The starting design was an antibody Fv set against an XRE family transcriptional regulator from Alphaproteobacteria, represented by what may be a single domain.

Target sequence: MKRTHPGALREILATNLRRIRAEKGLSQDALADLCEIDRTYISGVERGLRNVSIDTLERLATGLRLEPWLLIRRPDADR

Starting design: VH: QVQLQESGAEVMKPGASVKISCKATGYTRTSNMMEWMKQRPGGGLEYIGEIYLGKGKTYYNEKFKGKATFTADTSSNTAYMQLSSLTSEDSAVYYCARLEYGTWYWGQGTTLTVSS VL: DIELTQSPATLSVTPGDSVSLSCRASQSVSNFLHWYQQKSHEPPRLLIKYGKYPVSGIPSRFSGSGSGTDFTLSINSVETEDFGMYFCGQTLQRQMTFGGGTKLEIK

Predicted complex (target, then binder):
Amino acid sequence: MKRTHPGALREILATNLRRIRAEKGLSQDALADLCEIDRTYISGVERGLRNVSIDTLERLATGLRLEPWLLIRRPDADR
Amino acid sequence: QVQLQESGAEVMKPGASVKISCKATGYTRTSNMMEWMKQRPGGGLEYIGEIYLGKGKTYYNEKFKGKATFTADTSSNTAYMQLSSLTSEDSAVYYCARLEYGTWYWGQGTTLTVSS
Amino acid sequence: DIELTQSPATLSVTPGDSVSLSCRASQSVSNFLHWYQQKSHEPPRLLIKYGKYPVSGIPSRFSGSGSGTDFTLSINSVETEDFGMYFCGQTLQRQMTFGGGTKLEIK
Repeated sequence: MKRTHPGALREILATNLRRIRAEKGLSQDALADLCEIDRTYISGVERGLRNVSIDTLERLATGLRLEPWLLIRRPDADR
Repeated sequence: QVQLQESGAEVMKPGASVKISCKATGYTRTSNMMEWMKQRPGGGLEYIGEIYLGKGKTYYNEKFKGKATFTADTSSNTAYMQLSSLTSEDSAVYYCARLEYGTWYWGQGTTLTVSS
Repeated sequence: DIELTQSPATLSVTPGDSVSLSCRASQSVSNFLHWYQQKSHEPPRLLIKYGKYPVSGIPSRFSGSGSGTDFTLSINSVETEDFGMYFCGQTLQRQMTFGGGTKLEIK
């Protein structure tokens, strides 16, 4: 079986995470601290390089005090 | 469903210390974070800080550094907050709270009365 | 720290009246502003998330609006169960802050 390529959700998550992190004034290091996730993992997520588990998505959201859907909603491209 | 049970009400003298507990029961999915809040009578909430139950990492509001100290016992799923050098300004209801998938779960509150 | 200023401090109304409660932030909180209801001897209850999204199970008479620095909680046709304290709180920063509250009481 040939490997399926990643769908759009990795880039959607990357875009939302970068935007929300910037809105909150957080470095990747500070976000990693908030979520108890390694900074290089955060970098990988924001570059679209990680297949994030649902549990990891929830950890990201909880550290940011967000509902998880905000991390995977369609970005507001008109902003 | 997550339930948070705090220790009972306390009446303390100025200068003493008190330790408030918050035990989490029920199913919890992924969050290890426990938050602490203070509320004086008729007032709004004040964020004290948070502890991550797994590794015991803490973060404190600058206003409460030196006043509040968080610890945890992961085997019993219990967080603790110690308040030191009590004054009448420490008289309040203290809440622990936990965010699970957009829902805040609150302890019932611990009433602390500091009277001279 | 981001200060949240709520006004008025007290609203005295008759059931059936419609009211608006104000929350002003000392600097932009984007949409990271939430509204809470608190009854006597109870922990707070989240009503409105992110300025405008009702929590599941909240009566439709509650709505929120605003962004940035100015936020409004509206209650259309107040019911007797709505009397109590209302707080705003911001989660833009790790150091959350809350307003001093608006007391909604029966006239």

HC and LC mark the antibody's heavy and light chains, each numbered sequentially, and residues without a chain label belong to the target. All structures and outcomes here were model predictions, untested by experiment.

The Fv surrounded the target's loop residue Arg65, forming salt bridges through HC Glu35 and Glu50 and packing against it with HC Leu99, HC Trp104, LC Thr91 and LC Met96. On one side, HC Tyr52, HC Lys57 and LC Arg94 met the stretch from Asp33 to Glu36. Elsewhere, LC Phe32 lay against the helix bearing Glu23 and Lys24. Each trial was compared with the parent sequence, meaning the best design up to that point.

## Trial 1

HC R29Y + HC Y52K + HC L99E was predicted to impair binding. In CDR-H2, HC Lys52 gained a salt bridge to Glu36 but gave up the tyrosine's packing and backbone hydrogen bond with Leu34. HC Tyr29 lost the bridge to Glu58, and HC Glu99 left Arg65 despite its opposite charge. The new ion pair apparently could not offset these losses.

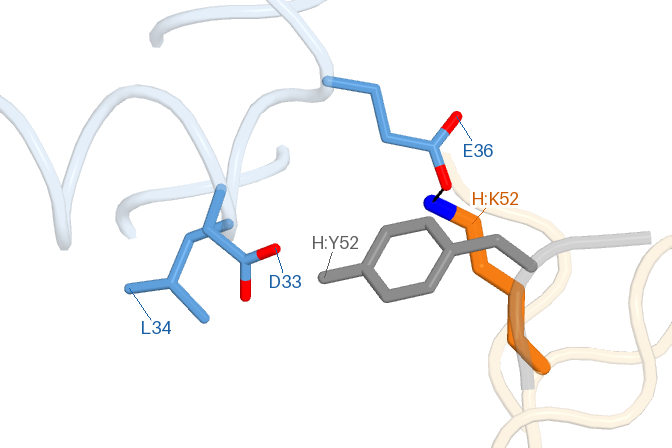
HC Y52K near Asp33, Leu34 and Glu36, with the old side chain gray, the new one orange and target residues blue. Each close-up shows one of several predicted models, with close polar atoms joined by dashes; the text goes by what most predictions agree on, which may be fewer bonds.

## Trial 2

Predicted binding was impaired by HC Y52D + HC Y101K. HC Asp52 abandoned Leu34 and put a negative charge beside Glu36, a probable repulsion. In CDR-H3, HC Lys101 found no steady partner where tyrosine had rested on Pro68.

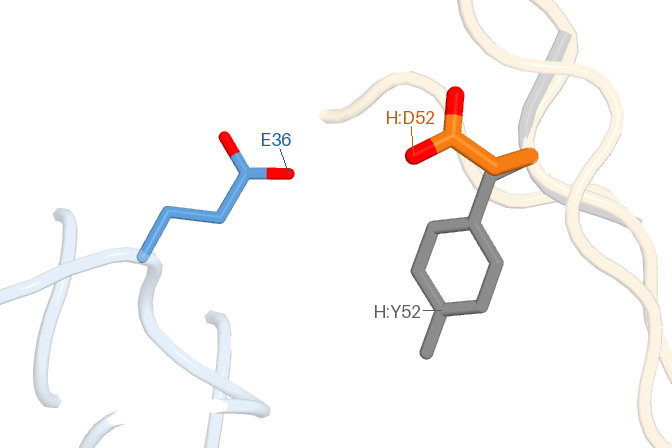
HC Y52D beside Glu36, with the old binder overlaid on the new pose.

## Trial 3

HC Y52F + HC K57N + LC F32E left predicted binding about unchanged. HC Phe52 still packed on Leu34 without the hydrogen bond, suggesting that the ring mattered more than the hydroxyl. LC Glu32 traded packing on Glu23 and Lys24 for a salt bridge to Lys24, perhaps compensating as both HC Asn57 and LC Arg94 lost their bridges to Asp33.

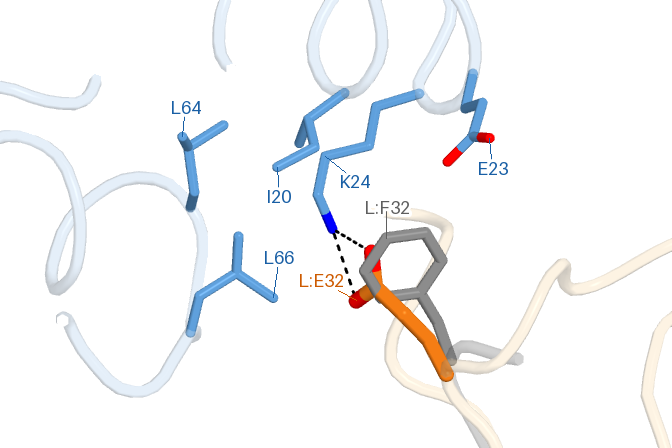
LC F32E with Ile20, Glu23, Lys24, Leu64 and Leu66.

## Trial 4

HC M33F + LC L92E + LC R94K was predicted to impair binding severely. The original residues had touched Thr62, Lys24 and the Asp33, Leu34 and Arg65 cluster, respectively. The variant could not be placed reliably on the target, so its contacts offered no explanation.

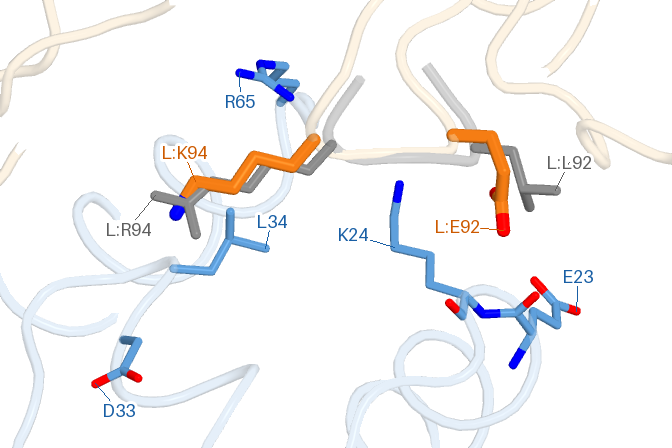
LC R94K and LC L92E with Glu23, Lys24, Asp33, Leu34 and Arg65.

## Trial 5

With LC Y53E + LC M96W, the prediction was impaired binding. LC Glu53 turned a marginal contact with Arg73 into a salt bridge. LC Trp96 still packed on Arg65, but LC Thr91 no longer did, so the bulky indole may have crowded that pocket.

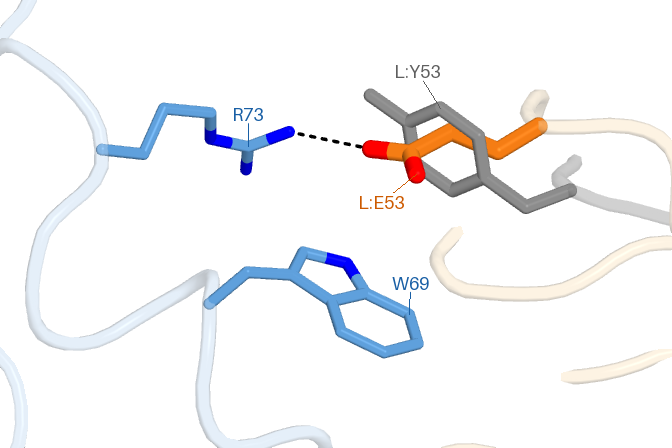
LC Y53E near Trp69 and Arg73.

## Trial 6

LC R94D + LC M96E, both in CDR-L3, was predicted to impair binding greatly. LC Asp94 kept the backbone hydrogen bond to Arg65 but lost Leu34 and the bridge to Asp33, whose charge it now shared. LC Glu96 formed a bridge to Arg65, though burying another carboxylate there may have been costly.

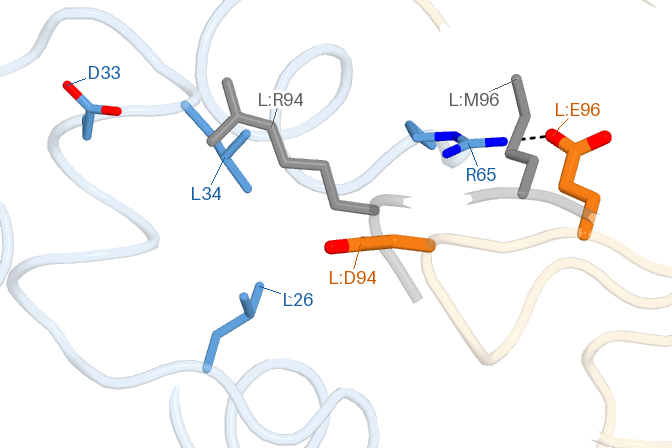
LC R94D and LC M96E with Leu26, Asp33, Leu34 and Arg65.

## Trial 7

HC E35Y + HC G102K impaired binding in the model. HC Tyr35 only grazed Arg65, where glutamate had formed a salt bridge. HC Lys102 gained packing on Glu67, probably a poor exchange for a charge partner to the enclosed arginine.

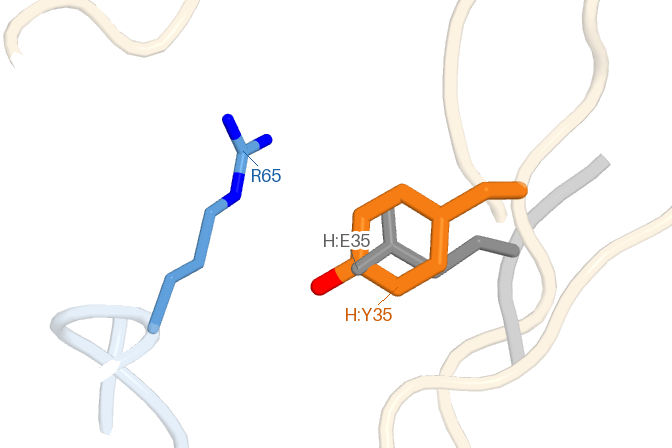
HC E35Y beside Arg65.

## Trial 8

HC N32L + HC L99E + LC R94Y was predicted to impair binding. LC Tyr94 packed on Leu34 and Arg65 but had no charge to pair with Asp33. HC Glu99 again failed to engage Arg65, HC Leu32 merely brushed Thr62, and HC Tyr52 lost its hydrogen bond to Leu34. Several of these changes could have contributed.

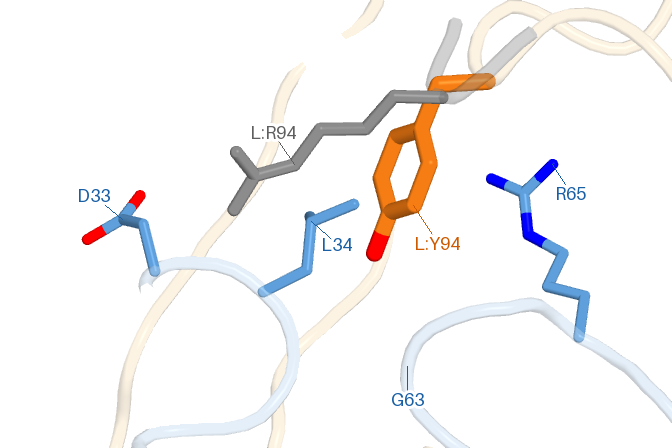
LC R94Y with Asp33, Leu34, Gly63 and Arg65.

## Trial 9

HC T30N + LC S30P made little difference to predicted binding. HC Asn30 lost the threonine's packing on Asp55, and LC Pro30 lost the serine's faint touch on Glu23. Neither contact seemed to have carried much weight.

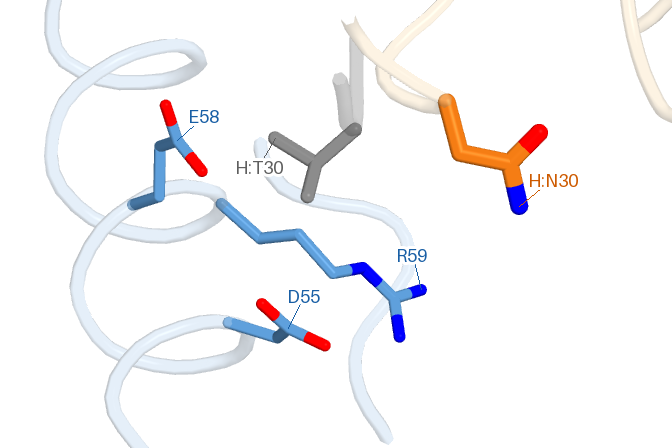
HC T30N near Asp55, Glu58 and Arg59.

## Trial 10

A large impairment of binding was predicted for HC Y52N + HC Y101G + LC R94D. HC Asn52 hydrogen-bonded to Glu36, but neither it nor LC Asp94 packed on Leu34, and the latter's bridge to Asp33 was gone. HC Gly101 gave up Pro68. Uncovering hydrophobic surface while adding an acid near Asp33 plausibly explained the drop.

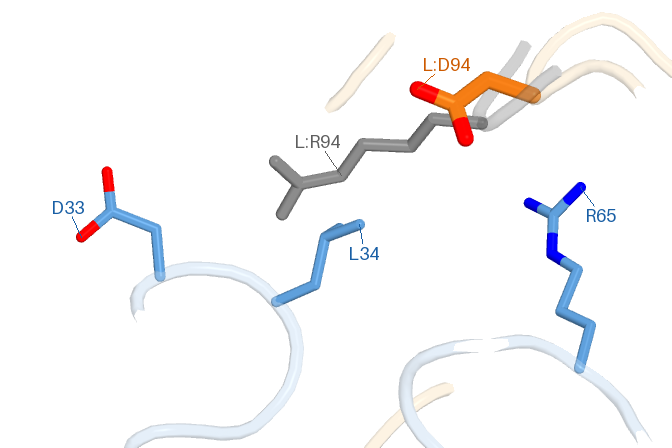
LC R94D with Asp33, Leu34 and Arg65.

## Trial 11

HC W104F + LC L92Y was predicted to impair binding. LC Tyr92 kept Lys24 and added packing and a backbone hydrogen bond with Glu23, while LC Phe32 lost its own contact there. The smaller HC Phe104 no longer held Arg65. Either shift might have been responsible.

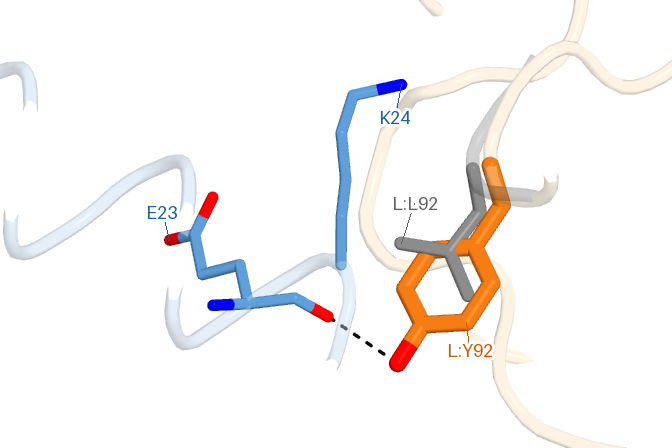
LC L92Y beside Glu23 and Lys24.

## Trial 12

LC S30I + LC T91D was predicted to improve binding, and this variant became the parent sequence. In CDR-L1, LC Ile30 packed on Glu23, which serine had scarcely reached. LC Asp91 kept the threonine's backbone hydrogen bond to Lys24 and packing on Arg65. Its negative charge may have suited these basic neighbours, although no salt bridge appeared.

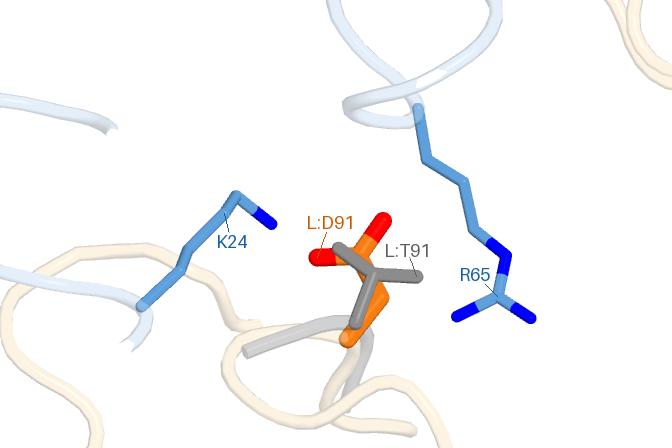
LC T91D with Lys24 and Arg65.

## Trial 13

Predicted binding improved with HC M33K + LC F32Y + LC M96L, and the trio was carried into the parent sequence. LC Tyr32 preserved the ring's packing on Glu23 and Lys24 and added a hydrogen bond to Glu23. HC Lys33 packed on Thr62 and hydrogen-bonded to its backbone, where methionine had by then barely reached, though it brought positive charge near Arg65. LC Leu96 maintained packing on Arg65. The new hydrogen bonds may have helped, but no mutation was tested alone.

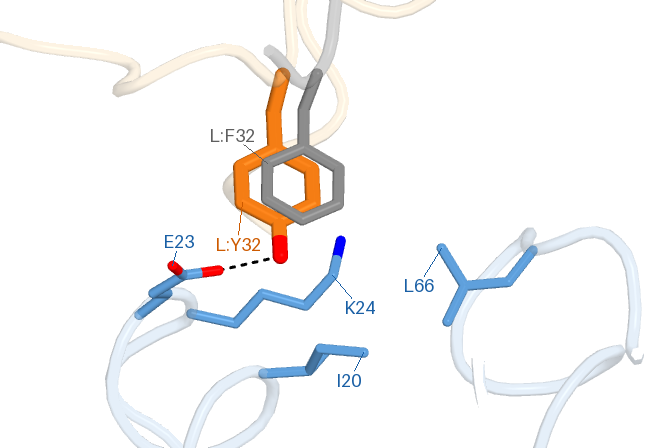
LC F32Y with Ile20, Glu23, Lys24 and Leu66.

## Trial 14

LC I30V + LC R94Y was predicted to impair binding. LC Val30 still packed on Glu23, while LC Tyr94 retained Leu34 and the backbone bond to Arg65 but lost the bridge to Asp33. That made the arginine's removal the likelier cause. Since the bridge had also vanished in trial 3 without a net penalty, its overall charge or shape may have mattered too.

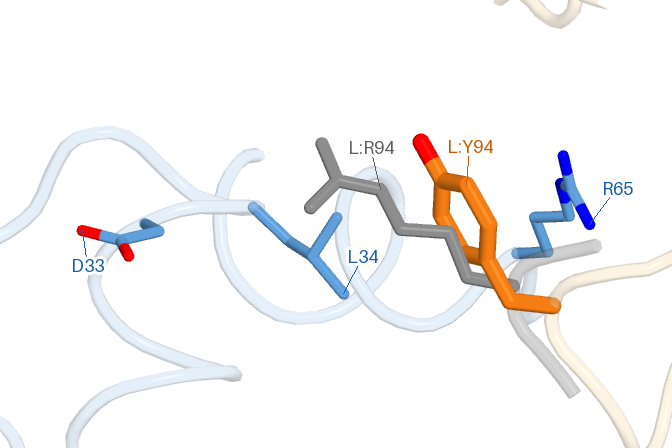
LC R94Y with Asp33, Leu34 and Arg65.

## Trial 15

Predicted binding stayed about level after HC R29F + HC N32Y + HC G102I. None of these positions gripped the target before or afterwards, and HC Ile102 only skimmed Arg65 and Glu67. Nearby gains and losses may have cancelled: HC Leu99 and Tyr101 picked up Thr62 and Glu58, while HC Lys33 and Trp104 released Thr62 and Arg65.

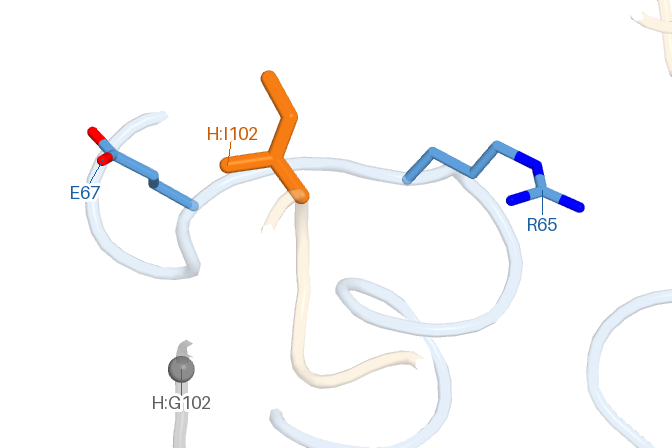
HC G102I near Arg65 and Glu67, with the old binder overlaid on the new pose.

## Trial 16

LC I30S + LC Y53E had no clear effect on predicted binding. Restoring serine weakened the contact with Glu23, and LC Glu53 found no partner where tyrosine had grazed Asp78. This hinted that LC Asp91 had contributed more than LC Ile30 in trial 12, although the background had since changed.

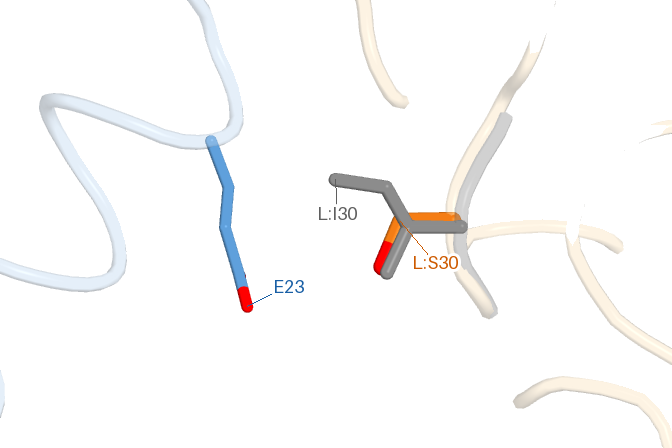
LC I30S beside Glu23.

## Trial 17

HC L99I + LC R94Q + LC L96R was predicted to impair binding. HC Ile99 gained packing on Arg65, but LC Gln94 lost Asp33 and Leu34. LC Arg96 packed against Arg65 as leucine had, now probably at the price of repulsion between like charges.

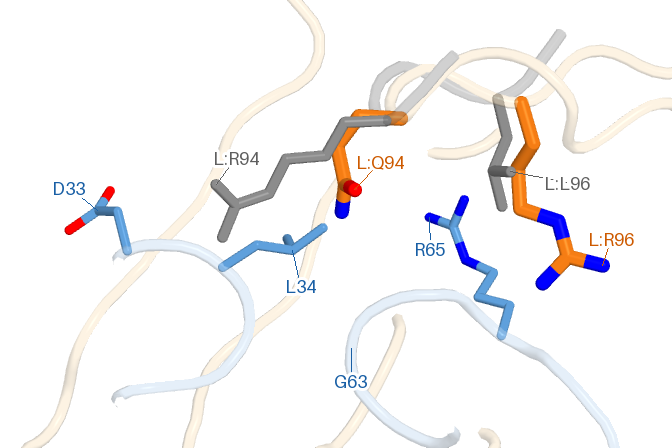
LC R94Q and LC L96R with Asp33, Leu34, Gly63 and Arg65.

## What the predictions favored

The best design came from trial 13 and carried HC M33K + LC S30I + LC F32Y + LC T91D + LC M96L. It was predicted to improve binding over the start, with a confidently modelled interface.

Final design: VH: QVQLQESGAEVMKPGASVKISCKATGYTRTSNKMEWMKQRPGGGLEYIGEIYLGKGKTYYNEKFKGKATFTADTSSNTAYMQLSSLTSEDSAVYYCARLEYGTWYWGQGTTLTVSS VL: DIELTQSPATLSVTPGDSVSLSCRASQSVINYLHWYQQKSHEPPRLLIKYGKYPVSGIPSRFSGSGSGTDFTLSINSVETEDFGMYFCGQDLQRQLTFGGGTKLEIK

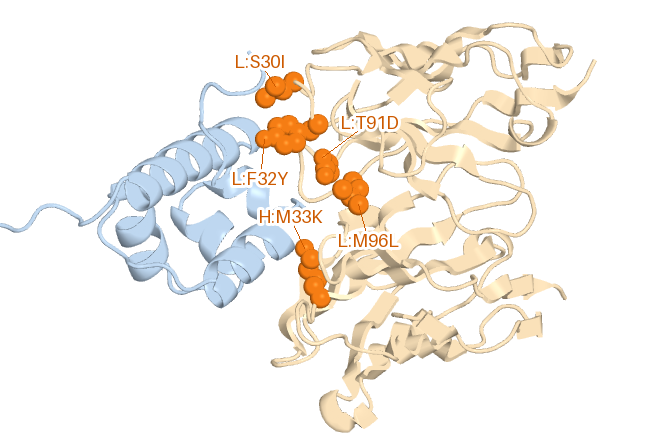
The whole final complex, with the target pale blue, the binder pale orange and side chains that differ from the start as orange spheres.

Because mutations came in groups, preferences at single positions remained inferences. The predictions favored enclosing Arg65 with the acidic HC Glu35 and Glu50, the large ring of HC Trp104 and a medium hydrophobic residue at LC 96, with aspartate nearby at LC 91. Around Asp33 and Leu34, they favored an aromatic ring at HC 52 and arginine at LC 94, which combined positive charge with a long chain for packing. Every variant replacing that arginine fared worse.

The best design also met Glu23 and Lys24 with LC Tyr32 and Leu92, and reached the Thr62 backbone with HC Lys33. Position 30 on either chain, and probably LC 53, tolerated change.

The predictions argued against acids at HC 52, HC 99 and especially LC 94, against charged or bulky residues at LC 96, and against giving up established packing merely to add a salt bridge.